# Antibody variants against the EIIB domain of a glucose transporter

The binder, an antibody Fv, covers a patch of strands and adjoining loops on the PTS EIIB type-1 domain of the glucose-specific EIICB component from Salmonella typhimurium. On this surface, arginines lie beside small polar and hydrophobic residues.

Target sequence: SEMAPALVAAFGGKENITNLDACITRLRVSVADVAKVDQAGLKKLGAAGVVVAGSGVQAIFGTKSDNLKTEMDEYIRNS

Starting design: VH: QVQLVQSGAEVKKPGASVKVSCKASGYTFTDYFINWMRQAPGQGLEWMGWILAAVDLRTYADKFQGRVTFTLDTSISTAYMELSRLRSDDTAVYYCARDLGVLTFEGFGYWGQGTLVTVSS VL: DVVMTQSPLSLPVTLGQPASISCRSSQSLLLFGGNNYLHWYLQKPGQSPQLLIYLASNRASGVPDRFSGSGSGTDFTLKISRVEAEDVGVYYCMQSDDDLATFGQGTKLEIK

Binder residues carry a VH or VL prefix, target residues carry none, and numbering is sequential along each chain. At the start, CDR-H2 covers I24, T25, G62 and T63, while CDR-H3 meets R26, G49, V51 and I60. CDR-L1 rests against R28, G56 and Q58, and the aspartates of CDR-L3 pair with R26 and R28.

All structures and binding outcomes here are computed predictions, not measurements.

## Trial 1

VH L103I + VL F32Y + VL D99F is predicted to be strongly deleterious relative to the start. Originally, VH L103 hydrogen-bonds to R26 through the backbone, VL F32 lies against R28, and VL D99 forms a salt bridge with R26. The variant cannot be placed reliably, and no single swap can be blamed.

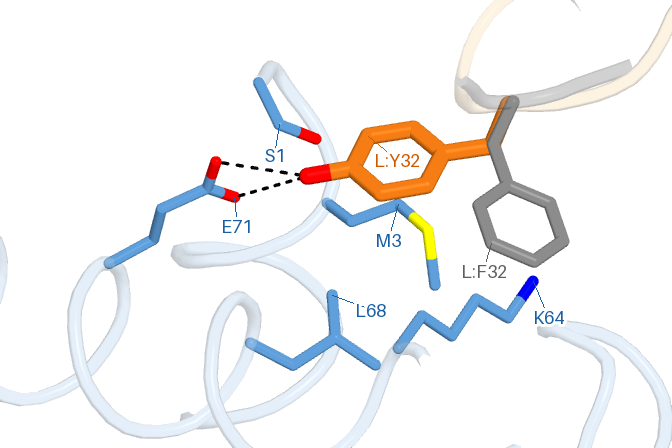
VL F32Y is shown with the old binder laid onto the new pose, the old side chain gray, the new one orange, and target S1, M3, K64, L68 and E71 blue. These views use one predicted model apiece and draw its polar contacts as dashes; the text goes by what most predictions agree on, which may be fewer bonds.

## Trial 2

VH V102I is predicted to be neutral and is not kept. Either side chain only grazes V51 from CDR-H3, which may explain why an extra methyl group matters little, although contacts shift elsewhere.

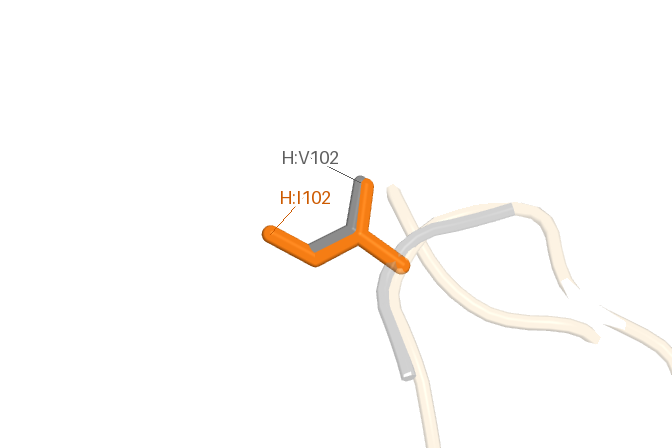
VH V102I is shown with no target residue close enough to draw.

## Trial 3

With VH A54F + VH T104K + VL D98V, predicted affinity falls sharply. The swaps add bulk near A48, put a charge where VH T104 met hydrophobic V51, and remove a salt bridge to R28. Any of these could contribute, but there is no dependable model of the complex.

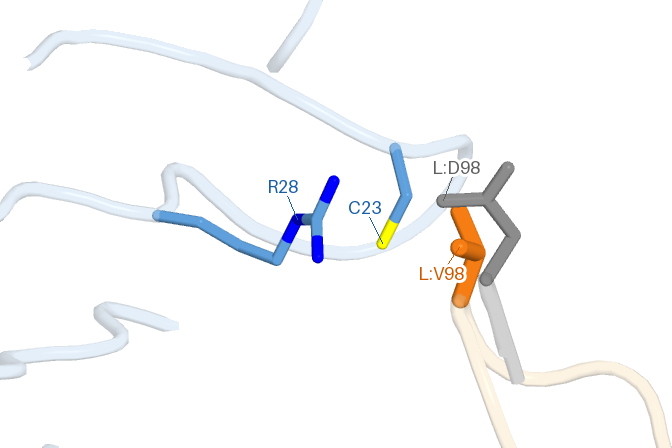
VL D98V is shown with target C23 and R28.

## Trial 4

VH V102M + VH L103H is expected to reduce affinity. VH M102 still only brushes V51, while VH H103 keeps the leucine's contacts and adds A48. A polar ring may suit the surface at G49 and I60 less well, though the VL D97 salt bridge to R28 also disappears.

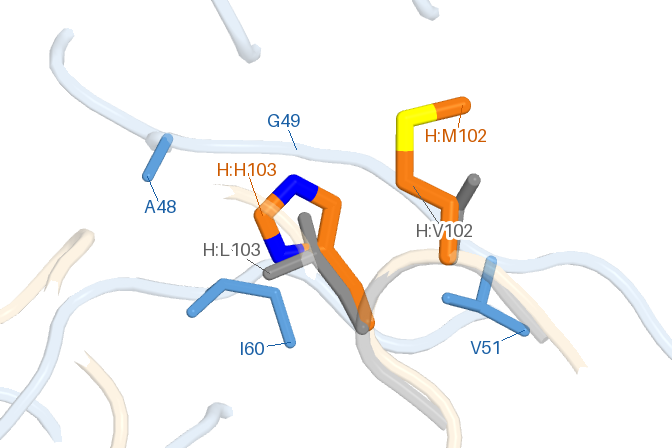
VH V102M + VH L103H is shown with target A48, G49, V51 and I60.

## Trial 5

With VH V55I + VL D99E, predicted affinity rises sharply, and both swaps enter the best design so far. In CDR-H2, VH I55 trades G62 for T25 and I60. In CDR-L3, VL E99 retains the T25 hydrogen bond and R26 salt bridge, adding a bond to the T25 backbone and packing against C23 and T25. The longer side chains plausibly fit this loop better, though their shares cannot be separated. The gain comes despite loss of the VL D98 salt bridge to R28.

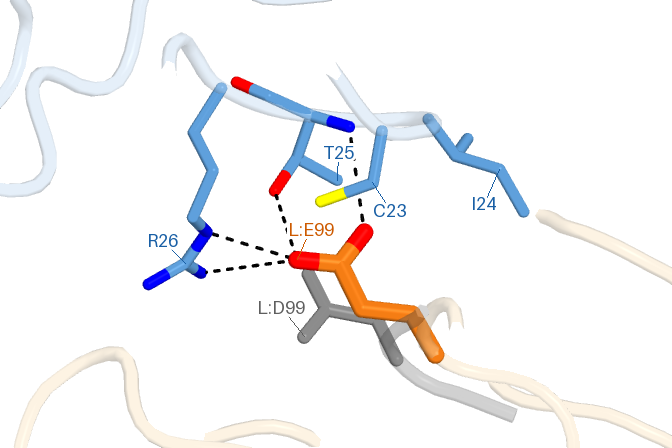
VL D99E is shown with target C23, I24, T25 and R26.

## Trial 6

VH A54I is predicted to be beneficial and is carried forward. The CDR-H2 alanine has no lasting contact, whereas isoleucine reaches A48, probably burying a little more hydrophobic surface.

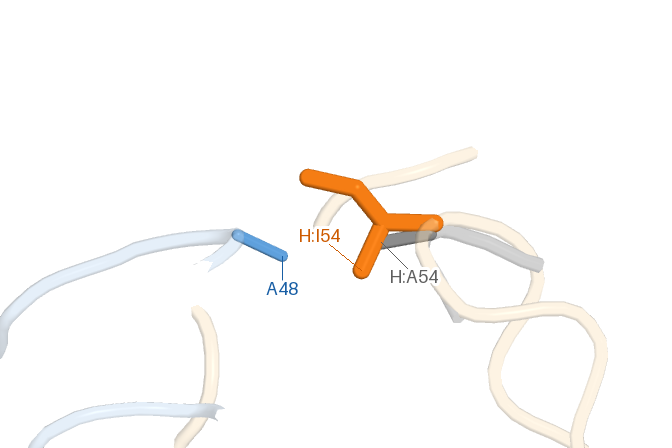
VH A54I is shown with target A48.

## Trial 7

With VL G33D + VL D97E + VL D98N, computed binding goes up slightly, and all three swaps are kept. VL D97 has by now no stable contact, while VL E97 engages R28 through a salt bridge and a backbone hydrogen bond. VL D33 skims A53, G56 and Q58, and VL N98 remains marginal beside C23 and I24. Glutamate's reach is a plausible cause, but it is not tested alone.

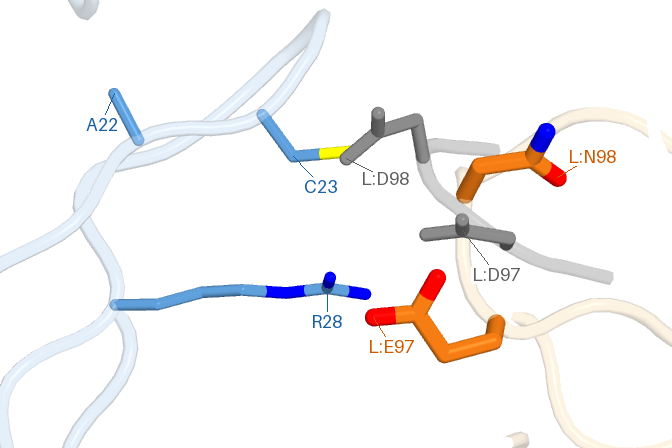
VL D97E + VL D98N is shown with target A22, C23 and R28.

## Trial 8

VL E99L is predicted to be severely damaging compared with the best design so far. Glutamate hydrogen-bonds to I24 and T25 and pairs with R26, which a leucine side chain cannot do. No reliable binding mode emerges, suggesting that this polar network anchors the binder.

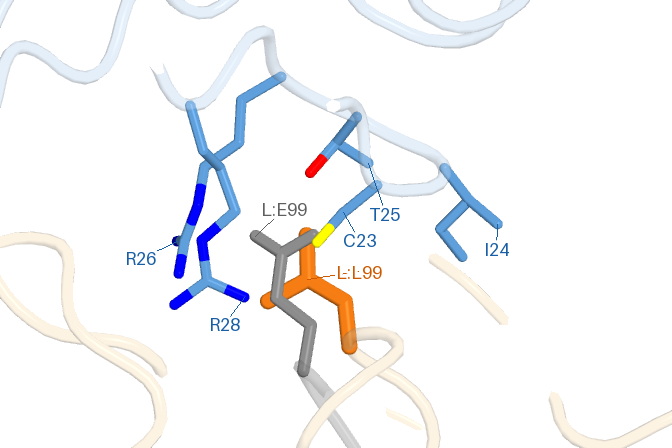
VL E99L is shown with target C23, I24, T25, R26 and R28.

## Trial 9

VL L31Y + VL D33Y leaves predicted affinity about level and is not adopted. In CDR-L1, VL Y31 preserves packing against R28 and hydrogen-bonds to it and D21, while VL Y33 meets G56 and bonds to Q58. VL F32, however, loses R28 and V29, which may offset these additions.

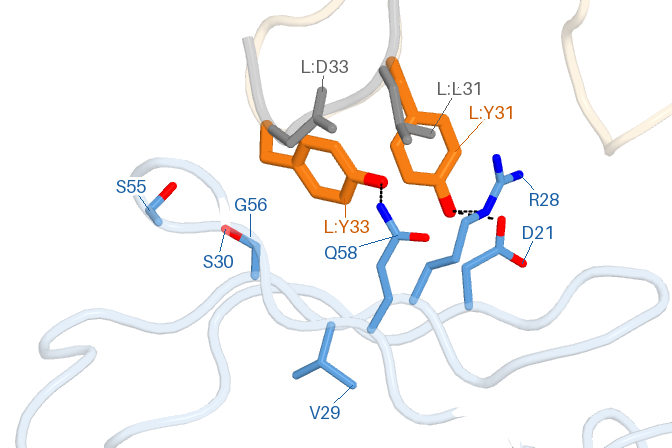
VL L31Y + VL D33Y is shown with target residues including D21, R28, G56 and Q58.

## Trial 10

With VL F32W, computed binding goes down. Phenylalanine lies across R28, V29 and S30. Tryptophan keeps R28 and V29, extends to G56 and Q58, and makes a backbone hydrogen bond with S30. Meanwhile VH L103 leaves G49 and I60 for V51, so the larger ring may disturb the fit elsewhere.

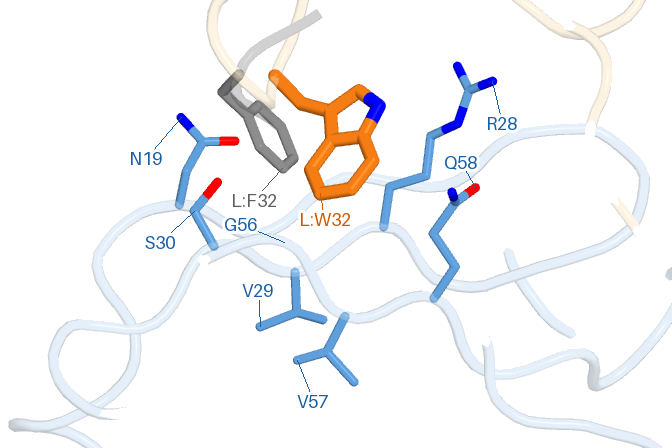
VL F32W is shown with target residues including R28, V29, S30, G56 and Q58.

## Trial 11

VL L31E is expected to reduce affinity greatly. Leucine rests against R28, but glutamate scarcely reaches it and forms no salt bridge despite its complementary charge. This position appears to need nonpolar surface against the arginine.

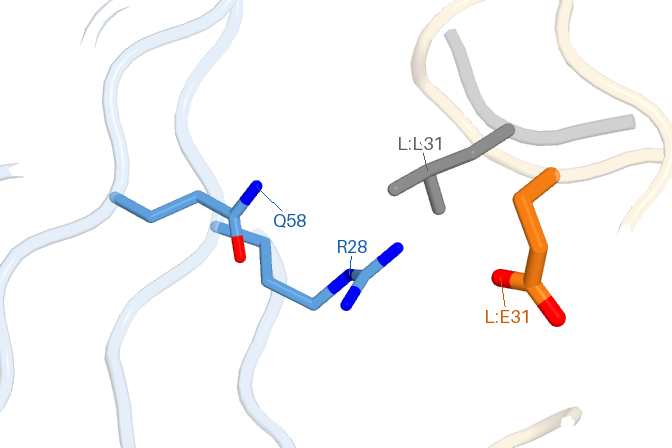
VL L31E is shown with target R28 and Q58.

## Trial 12

VL L31F + VL F32L is predicted to be deleterious. VL F31 maintains the R28 contact, but VL L32 gives up R28, V29 and S30 for N19. Losing the ring over this strand is the likelier cause, although neither swap is isolated.

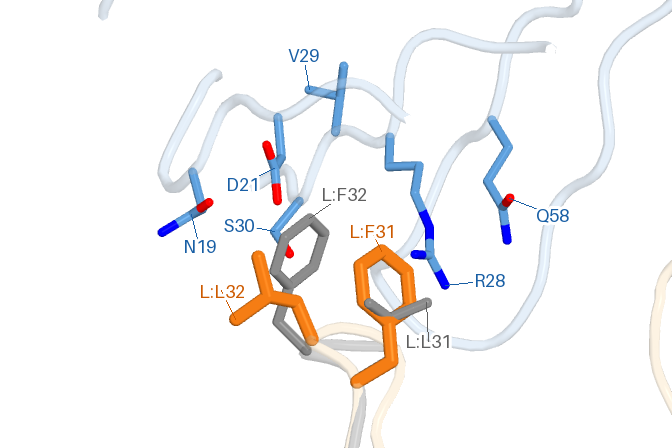
VL L31F + VL F32L is shown with target residues including N19, R28, V29 and S30.

## Trial 13

With VL N98G + VL E99W, predicted affinity falls steeply. VL N98 contributes little direct contact, whereas VL E99 holds the stretch from C23 to R26. The variant's placement is uncertain, as in trial 8, consistent with loss of the carboxylate. Glycine may also loosen CDR-L3.

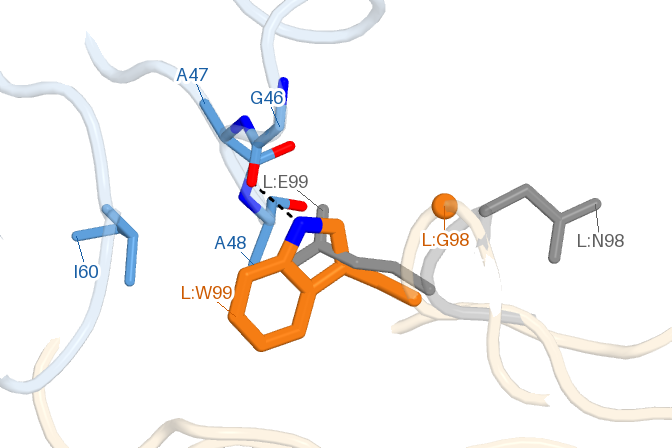
VL N98G + VL E99W is shown with the old binder laid onto the new pose, beside target G46, A47, A48 and I60.

## Trial 14

VH I54M is predicted to be damaging. Both residues contact A48, but with methionine VH L103 shifts from G49 and I60 to V51, and VL E99 loses its packing against I24. The stiffer, branched isoleucine may seat the binder better.

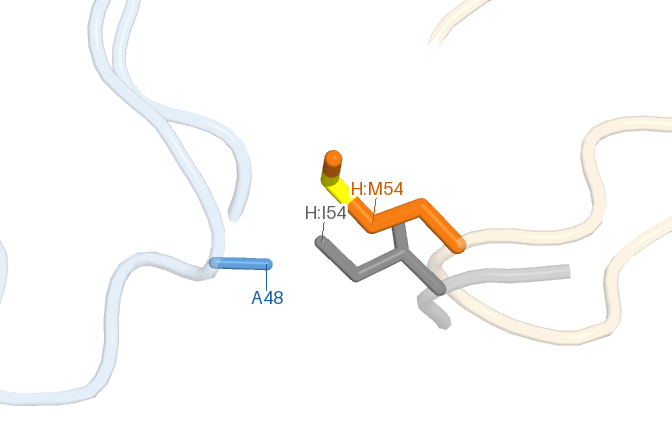
VH I54M is shown with target A48.

## Trial 15

With VH L103W + VL F32H + VL D33R, computed binding drops by a wide margin. The swaps enlarge the residue over G49 and I60, make the ring against R28 more polar, and add positive charge near an arginine-bearing face. Crowding or repulsion is possible, but no trustworthy structure distinguishes them.

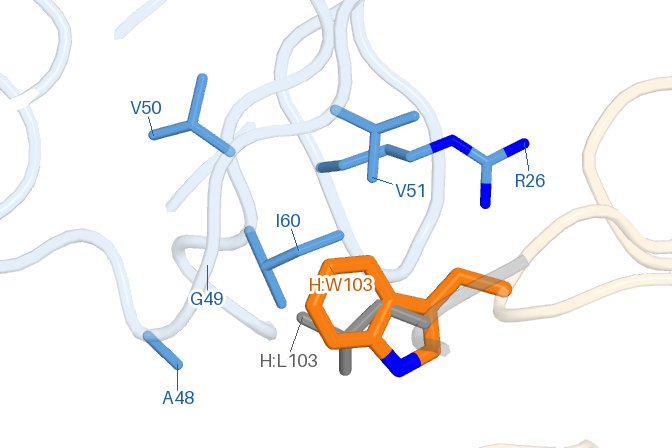
VH L103W is shown with target R26, A48, G49, V50, V51 and I60.

## Trial 16

VL D33T is predicted to be tolerated without gain and is not kept. Threonine settles against G56, which aspartate only skims, while VL F32 loses V29. This peripheral position seems to contribute little.

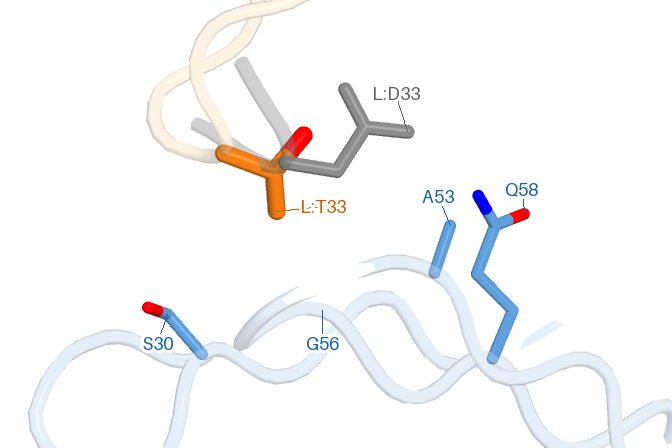
VL D33T is shown with target S30, A53, G56 and Q58.

## Final design

The best design overall comes from trial 7 and carries VH A54I + VH V55I + VL G33D + VL D97E + VL D98N + VL D99E. Its interface is modeled with confidence, and its predicted binding is far stronger than that of the start.

Final sequence: VH: QVQLVQSGAEVKKPGASVKVSCKASGYTFTDYFINWMRQAPGQGLEWMGWILAIIDLRTYADKFQGRVTFTLDTSISTAYMELSRLRSDDTAVYYCARDLGVLTFEGFGYWGQGTLVTVSS VL: DVVMTQSPLSLPVTLGQPASISCRSSQSLLLFDGNNYLHWYLQKPGQSPQLLIYLASNRASGVPDRFSGSGSGTDFTLKISRVEAEDVGVYYCMQSENELATFGQGTKLEIK

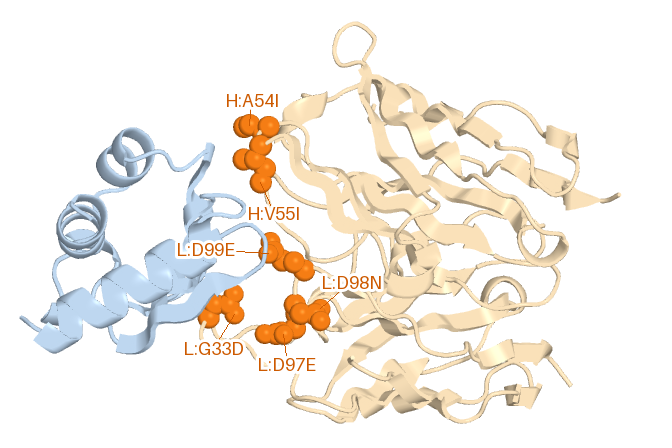
The final complex is shown with the target pale blue, the binder pale orange, and side chains that differ from the start as orange spheres.

## What the target wants from a binder

The predictions favor well-placed carboxylates surrounded by hydrophobic packing. Glutamate at VL 99 is the clearest anchor, joining R26 to the I24–T25 loop, and glutamate at VL 97 pairs with R28, with weaker evidence of benefit. The strand bearing R28 also favors nonpolar cover from leucine at VL 31 and phenylalanine at VL 32.

In VH, the preferred design places isoleucine at 54 against A48, isoleucine at 55 against T25 and I60, and leucine at 103 over G49 and I60, with VH W50 covering I24 and T25. VH 102 and VL 33 accept modest changes.

The predictions argue against hydrophobic residues at VL 99, glutamate at VL 31, tryptophan at VL 32 and methionine at VH 54. Replacements of VH L103 also fare poorly, though they appear only alongside other swaps. Neither extra contacts nor an opposite charge is enough to raise predicted affinity when existing packing suffers.